The starting design was a 117-residue nanobody modelled against an acyl-CoA synthetase from Vibrio, or possibly one domain of it. Its three CDRs and part of its framework sat over a target helix and the loop and strand nearby.

Target sequence: MKALITILCMFFAFTATAGERMVQNNKKLYSDTFASKEEAINAGFNMYDSLASANDNQLRWKLNPTGQSVVGHSMNVESAQVRVEEVPVSRGTVEYRAIVDVDFNYRVNEDGR

Starting nanobody: QVQLQESGGGLVEAGGSLRLSCLGSGLLSNLEREGWFRQAPGKEREFVASISWEDGFANYADSVKGRFTISRDNAKNTVYLQMSSLKPEDTAVYYCAGLTRRGLEVWGQGTQVTVSS

Numbering runs sequentially along each chain. Binder Arg33, Phe37, Ser50, Ala97 and Leu99 packed around target Trp61, while binder Glu32 and Glu105 paired with target lysines. Binding was never measured; all structures and outcomes here were computed. Each mutant was compared with its parent, the best design up to that point.

## R102I and E105Q

In CDR3, Arg102 packed against target Tyr30, their backbones hydrogen-bonded, and lay near target Arg97. Glu105 hydrogen-bonded to target Trp61 and formed a salt bridge with target Lys62. With R102I and E105Q in place, predicted binding was weaker than the parent's. No reliable pose emerged, though losing the charge facing Lys62 may have contributed.

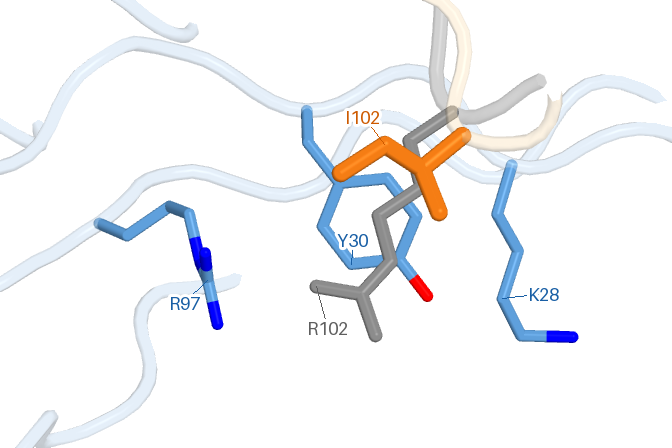
R102I beside target Lys28, Tyr30 and Arg97, with the old side chain gray, the new one orange and target residues blue. Each close-up shows one of several predicted models, with close polar atoms joined by dashes; the discussion ignores those that don't recur across predictions.

## E32Y and G103K

Glu32 in CDR1 paired with target Lys27 and hydrogen-bonded to target Asn64; Gly103 in CDR3 grazed target Leu29. Checked in silico, E32Y with G103K looked like a downgrade. The mutant's placement was uncertain, and either the lost charge or the added bulk could have been responsible.

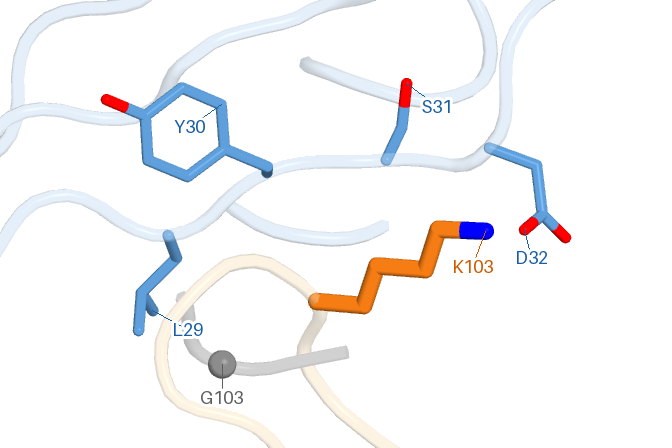
G103K laid onto the parent's pose, with target Leu29, Tyr30, Ser31 and Asp32.

## R33K and S50N

Arg33 in CDR1 and Ser50 in CDR2 both rested against target Trp61, and Arg33 also hydrogen-bonded to target Asn64. Once R33K and S50N were in the sequence, expected affinity was essentially unchanged. Both replacements kept the Trp61 packing, and Lys33 bonded to the target backbone at Trp61 and Asn64, apparently standing in for arginine.

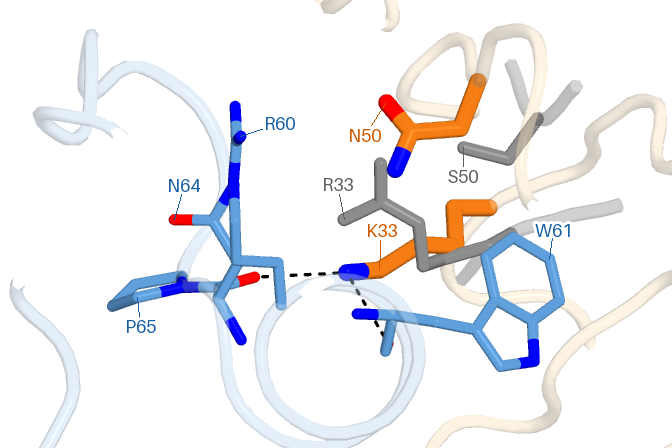
R33K and S50N with target Arg60, Trp61, Asn64 and Pro65.

## G35V and A97D

Gly35 in CDR1 brushed target Trp61, against which Ala97 in CDR3 packed. For G35V with A97D, the computed verdict was strongly unfavorable. No convincing complex formed, perhaps because a branched side chain crowded the indole or a carboxylate was costly to bury beside it.

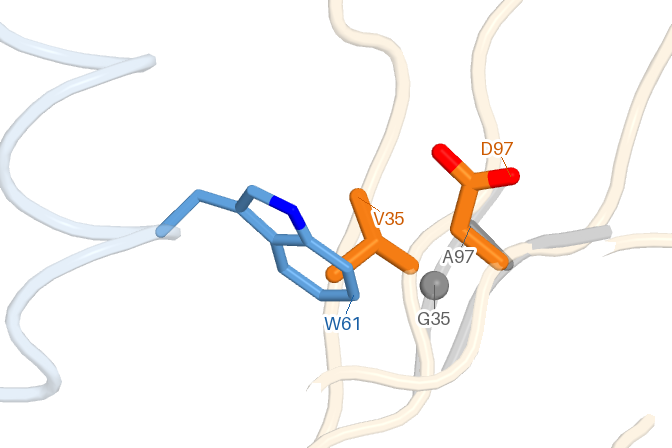
G35V and A97D laid onto the parent's pose, with target Trp61.

## E34Y and A97G

Glu34 in CDR1 made only marginal contact with target Trp61, the packing partner of binder Ala97. With E34Y and A97G in place, modelled binding matched the parent's. Tyr34 remained peripheral and Gly97 scarcely reached the ring, suggesting that the alanine methyl was dispensable in this combination.

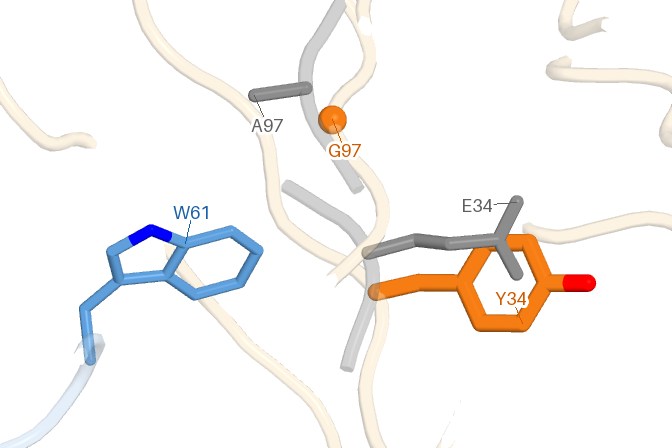
A97G and E34Y with target Trp61.

## A97I and R102I

Binder Ala97 lay against target Trp61, and binder Arg102 against target Tyr30. In the calculation, A97I with R102I appeared to be a step down, and no dependable pose was found. Isoleucine may have been too large beside Trp61, but R102I had now featured in two weakened mutants.

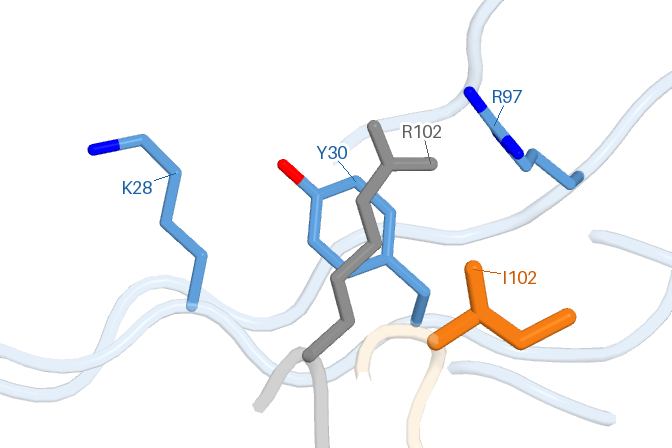
R102I with target Lys28, Tyr30 and Arg97.

## G98L and L104F

In CDR3, Gly98 skimmed target Trp61, and Leu104 lightly touched target Tyr30 and Asp32. Once G98L and L104F were introduced, predicted affinity was lower. Both added bulk, but without a trustworthy pose the contacts offered no explanation.

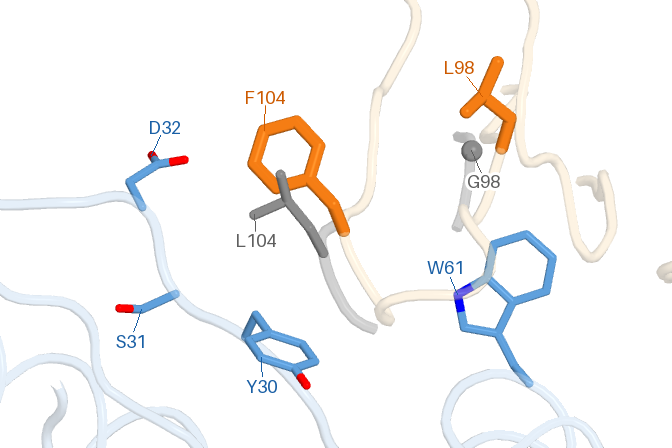
L104F and G98L with target Tyr30, Ser31, Asp32 and Trp61.

## R33L and L104K

Binder Arg33 engaged target Trp61 and Asn64, whereas binder Leu104 hardly met target Tyr30 and Asp32. For R33L with L104K, the modelled verdict was neutral. Leu33 kept its Trp61 contact but lost Asn64, while Lys104 gained a salt bridge to target Asp32. The gain may have offset the loss.

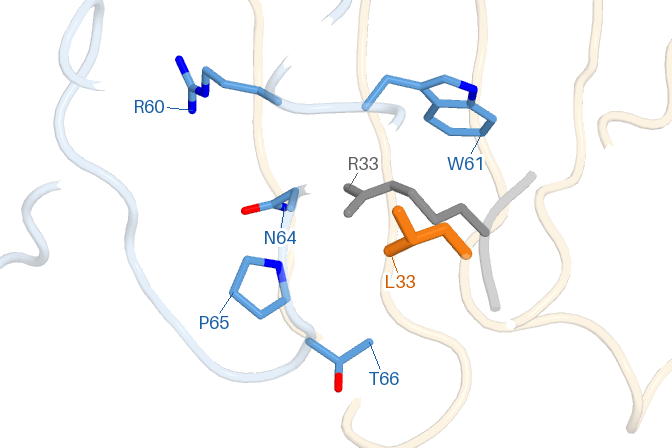
R33L with target Arg60, Trp61, Asn64, Pro65 and Thr66.

## R33K and G35R

Binder Arg33 leaned on target Trp61 and Asn64, and binder Gly35 just reached the tryptophan. With R33K and G35R in place, predicted binding was far weaker, and the nanobody could not be placed reliably. Because R33K had been tolerated alongside S50N, suspicion fell on the large, charged residue at position 35.

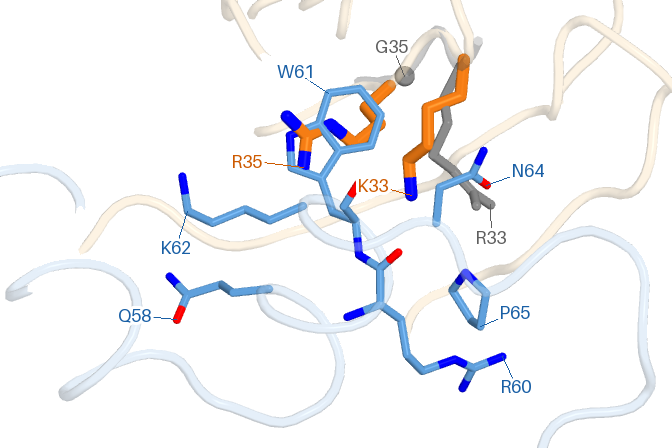
R33K and G35R laid onto the parent's pose, with target residues including Arg60, Trp61, Lys62 and Asn64.

## E32A and R101K

Binder Glu32 contacted target Lys27 and Asn64, while Arg101 in CDR3 grazed target Lys27 and Lys28. Checked computationally, E32A with R101K looked like an even trade. Neither new residue held a steady contact, which suggested that the Lys27 salt bridge contributed little, as is common for exposed ion pairs.

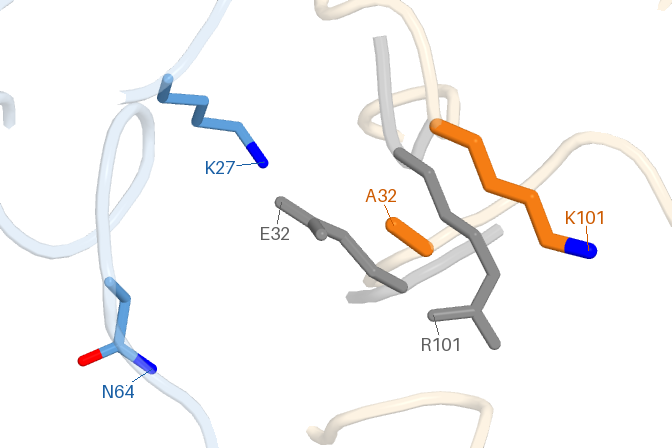
E32A and R101K with target Lys27 and Asn64.

## F57H and G103I

Phe57 in CDR2 brushed target Gly67 and Gln68, as binder Gly103 did target Leu29. Once F57H and G103I were present, expected affinity fell, and the pose was unresolved. Both mutants replacing Gly103 had fared worse, hinting that CDR3 needed glycine's small size or flexibility, although neither isolated it.

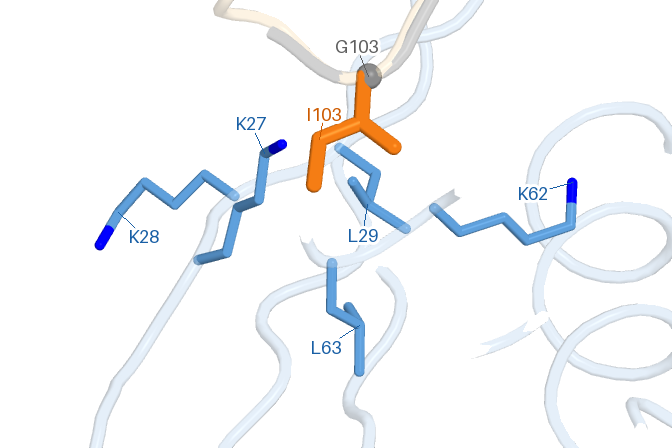
G103I laid onto the parent's pose, with target Lys27, Lys28, Leu29, Lys62 and Leu63.

## N59E and E105D

Asn59 in CDR2 hydrogen-bonded to target Arg60, and binder Glu105 linked target Trp61 and Lys62. For N59E with E105D, the computed verdict was strongly favorable, and this mutant replaced the starting design as parent.

Glu59 formed a salt bridge with Arg60 and a hydrogen bond to target Asn64. Asp105 kept both of its predecessor's interactions with one methylene fewer, possibly at a lower cost in side-chain freedom. Binder Arg33 switched its hydrogen bonding to the target backbone at Trp61 and Asn64, and binder Glu32 released Asn64. Neither mutation could be credited alone.

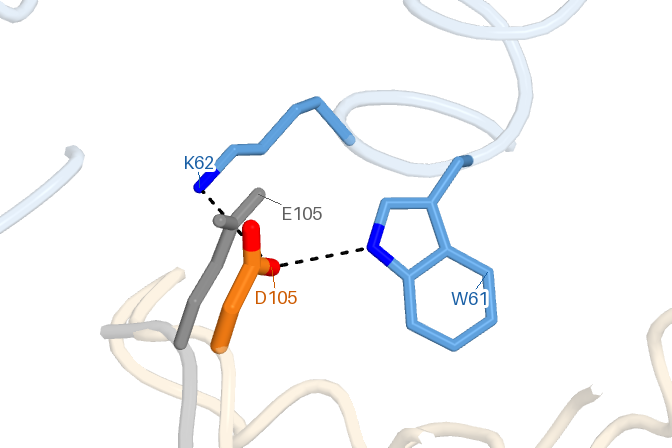
E105D with target Trp61 and Lys62.

## R33L and R102G

Binder Arg33 now bonded to the backbone of target Trp61 and Asn64, and binder Arg102 still lay along target Tyr30. With R33L and R102G in place, modelled binding was far weaker than for the new parent, with no credible pose. Leucine's side chain cannot make those bonds, and glycine may have loosened the pairing with Tyr30.

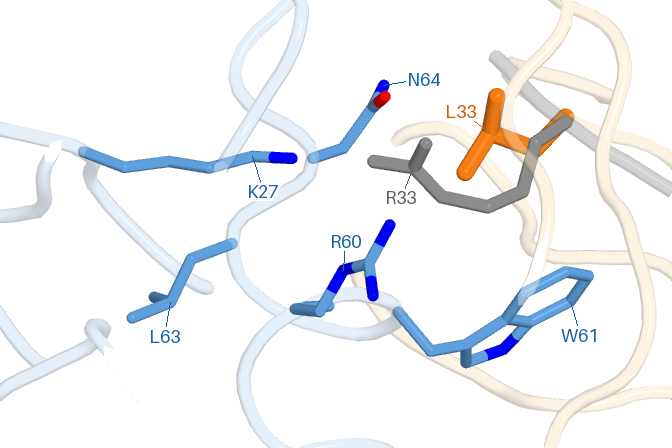
R33L with target Lys27, Arg60, Trp61, Leu63 and Asn64.

## L99H and R102K

In CDR3, Leu99 packed against target Trp61 and Lys62, and Arg102 against target Tyr30. In silico, L99H with R102K looked like a large downgrade. Lys102 preserved the Tyr30 contacts. His99 kept its packing and added hydrogen bonds to target Lys27 and the backbone of Trp61 and Lys62, while binder Arg33 lost its bonds to the target backbone. The new bonds may not have repaid the cost of desolvating histidine at a hydrophobic contact.

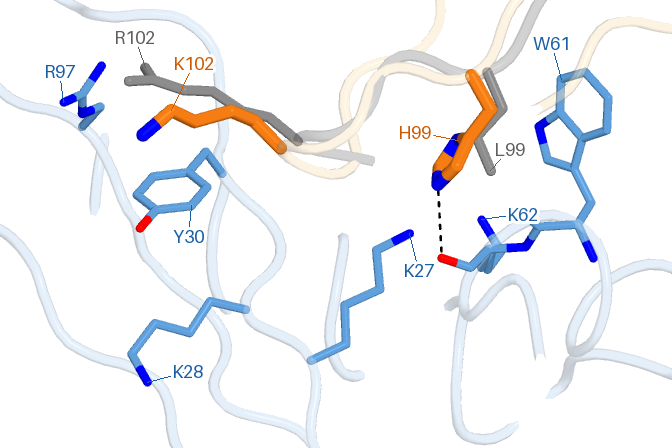
L99H and R102K with target Lys27, Lys28, Tyr30, Trp61, Lys62 and Arg97.

## E32K and R33L

Binder Glu32 paired with target Lys27, and neighboring Arg33 held target Trp61 and Asn64. Once E32K and R33L were in the sequence, predicted affinity was much lower. No pose was secure; repulsion from Lys27 may have compounded the loss of arginine's hydrogen bonds.

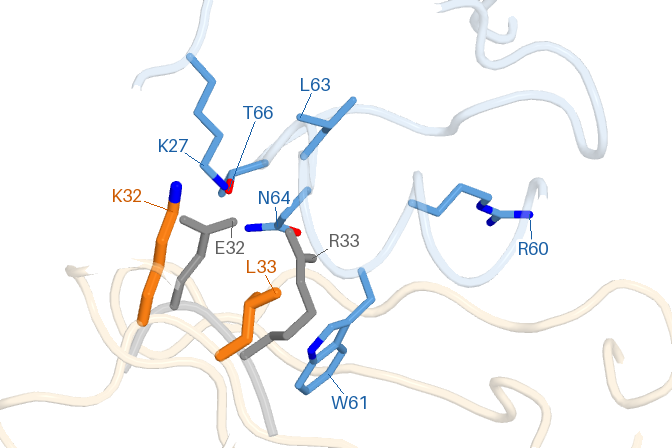
R33L and E32K with target residues including Lys27, Trp61 and Asn64.

## E34R and E59N

Binder Glu34 sat at the fringe of target Trp61, and binder Glu59 engaged target Arg60 and Asn64. For E34R with the reversion E59N, the predicted verdict was favorable, and the mutant became the parent.

Asn59 gave up the salt bridge, instead packing against Arg60 and hydrogen-bonding to target Asn57. Arg34 remained peripheral, so the contacts did not clearly explain the gain. Glu59 was evidently dispensable here, which pointed indirectly to Asp105 in the earlier improvement.

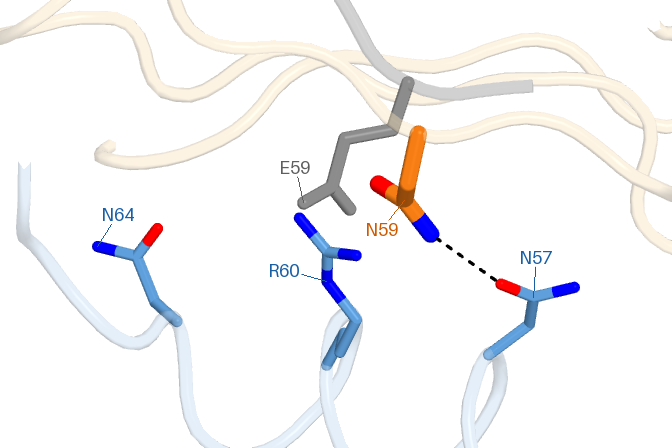
E59N with target Asn57, Arg60 and Asn64.

## R33L and S52T

Binder Arg33 packed against target Arg60, Trp61 and Asn64 and hydrogen-bonded to the last, which Ser52 in CDR2 only grazed. With R33L and S52T in place, computed binding was far weaker. Thr52 reached target Thr66, but Leu33 lost the Arg60 contact and the hydrogen bond, and binder Asn59 moved its bond from target Asn57 to Arg60. Hydrophobic packing at position 33 was probably insufficient without compensation such as Lys104 may have supplied earlier.

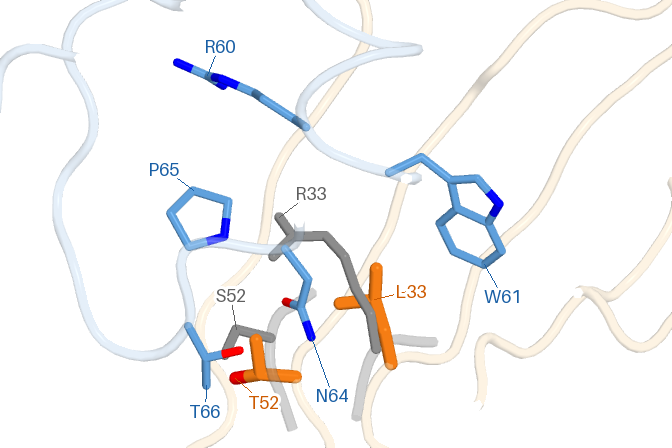
R33L and S52T with target Arg60, Trp61, Asn64, Pro65 and Thr66.

## The resulting design

The best design came from the E34R and E59N mutant. It differed from the start by E34R and E105D and was predicted to bind far better, through a confidently modelled interface.

Final sequence: QVQLQESGGGLVEAGGSLRLSCLGSGLLSNLERRGWFRQAPGKEREFVASISWEDGFANYADSVKGRFTISRDNAKNTVYLQMSSLKPEDTAVYYCAGLTRRGLDVWGQGTQVTVSS

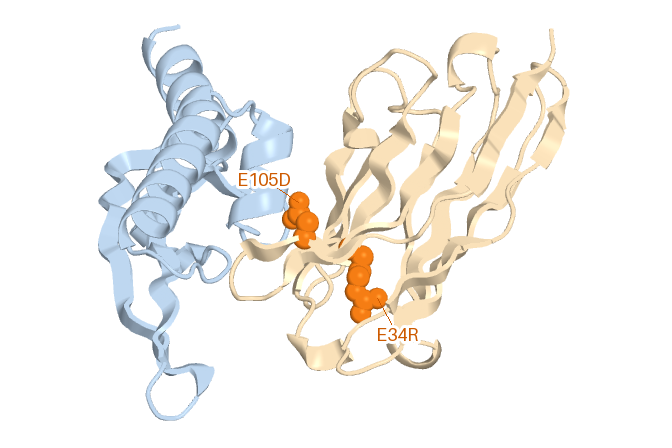
The final complex, with the target pale blue, the binder pale orange and side chains that differ from the start as orange spheres.

The predictions favored a binder that enclosed target Trp61 with Phe37, Ser50 and a hydrophobic Leu99, leaving room through glycine at 35 and alanine or glycine at 97. They also favored a short acid at 105 to link target Trp61 and Lys62, and a long hydrogen-bond donor at 33 to reach target Asn64. Binder Arg102 supported backbone pairing with target Tyr30, while positions 34 and 59 accepted varied side chains.

The changes to avoid were bulk at binder positions 35, 97, 98 and 103, a polar residue at 99, a neutral one at 105, isoleucine or glycine at 102, and uncompensated leucine at 33. Because mutations came in pairs, each assignment remained an inference. Overall, the predictions favored a close fit around target Trp61 over simply adding polar contacts.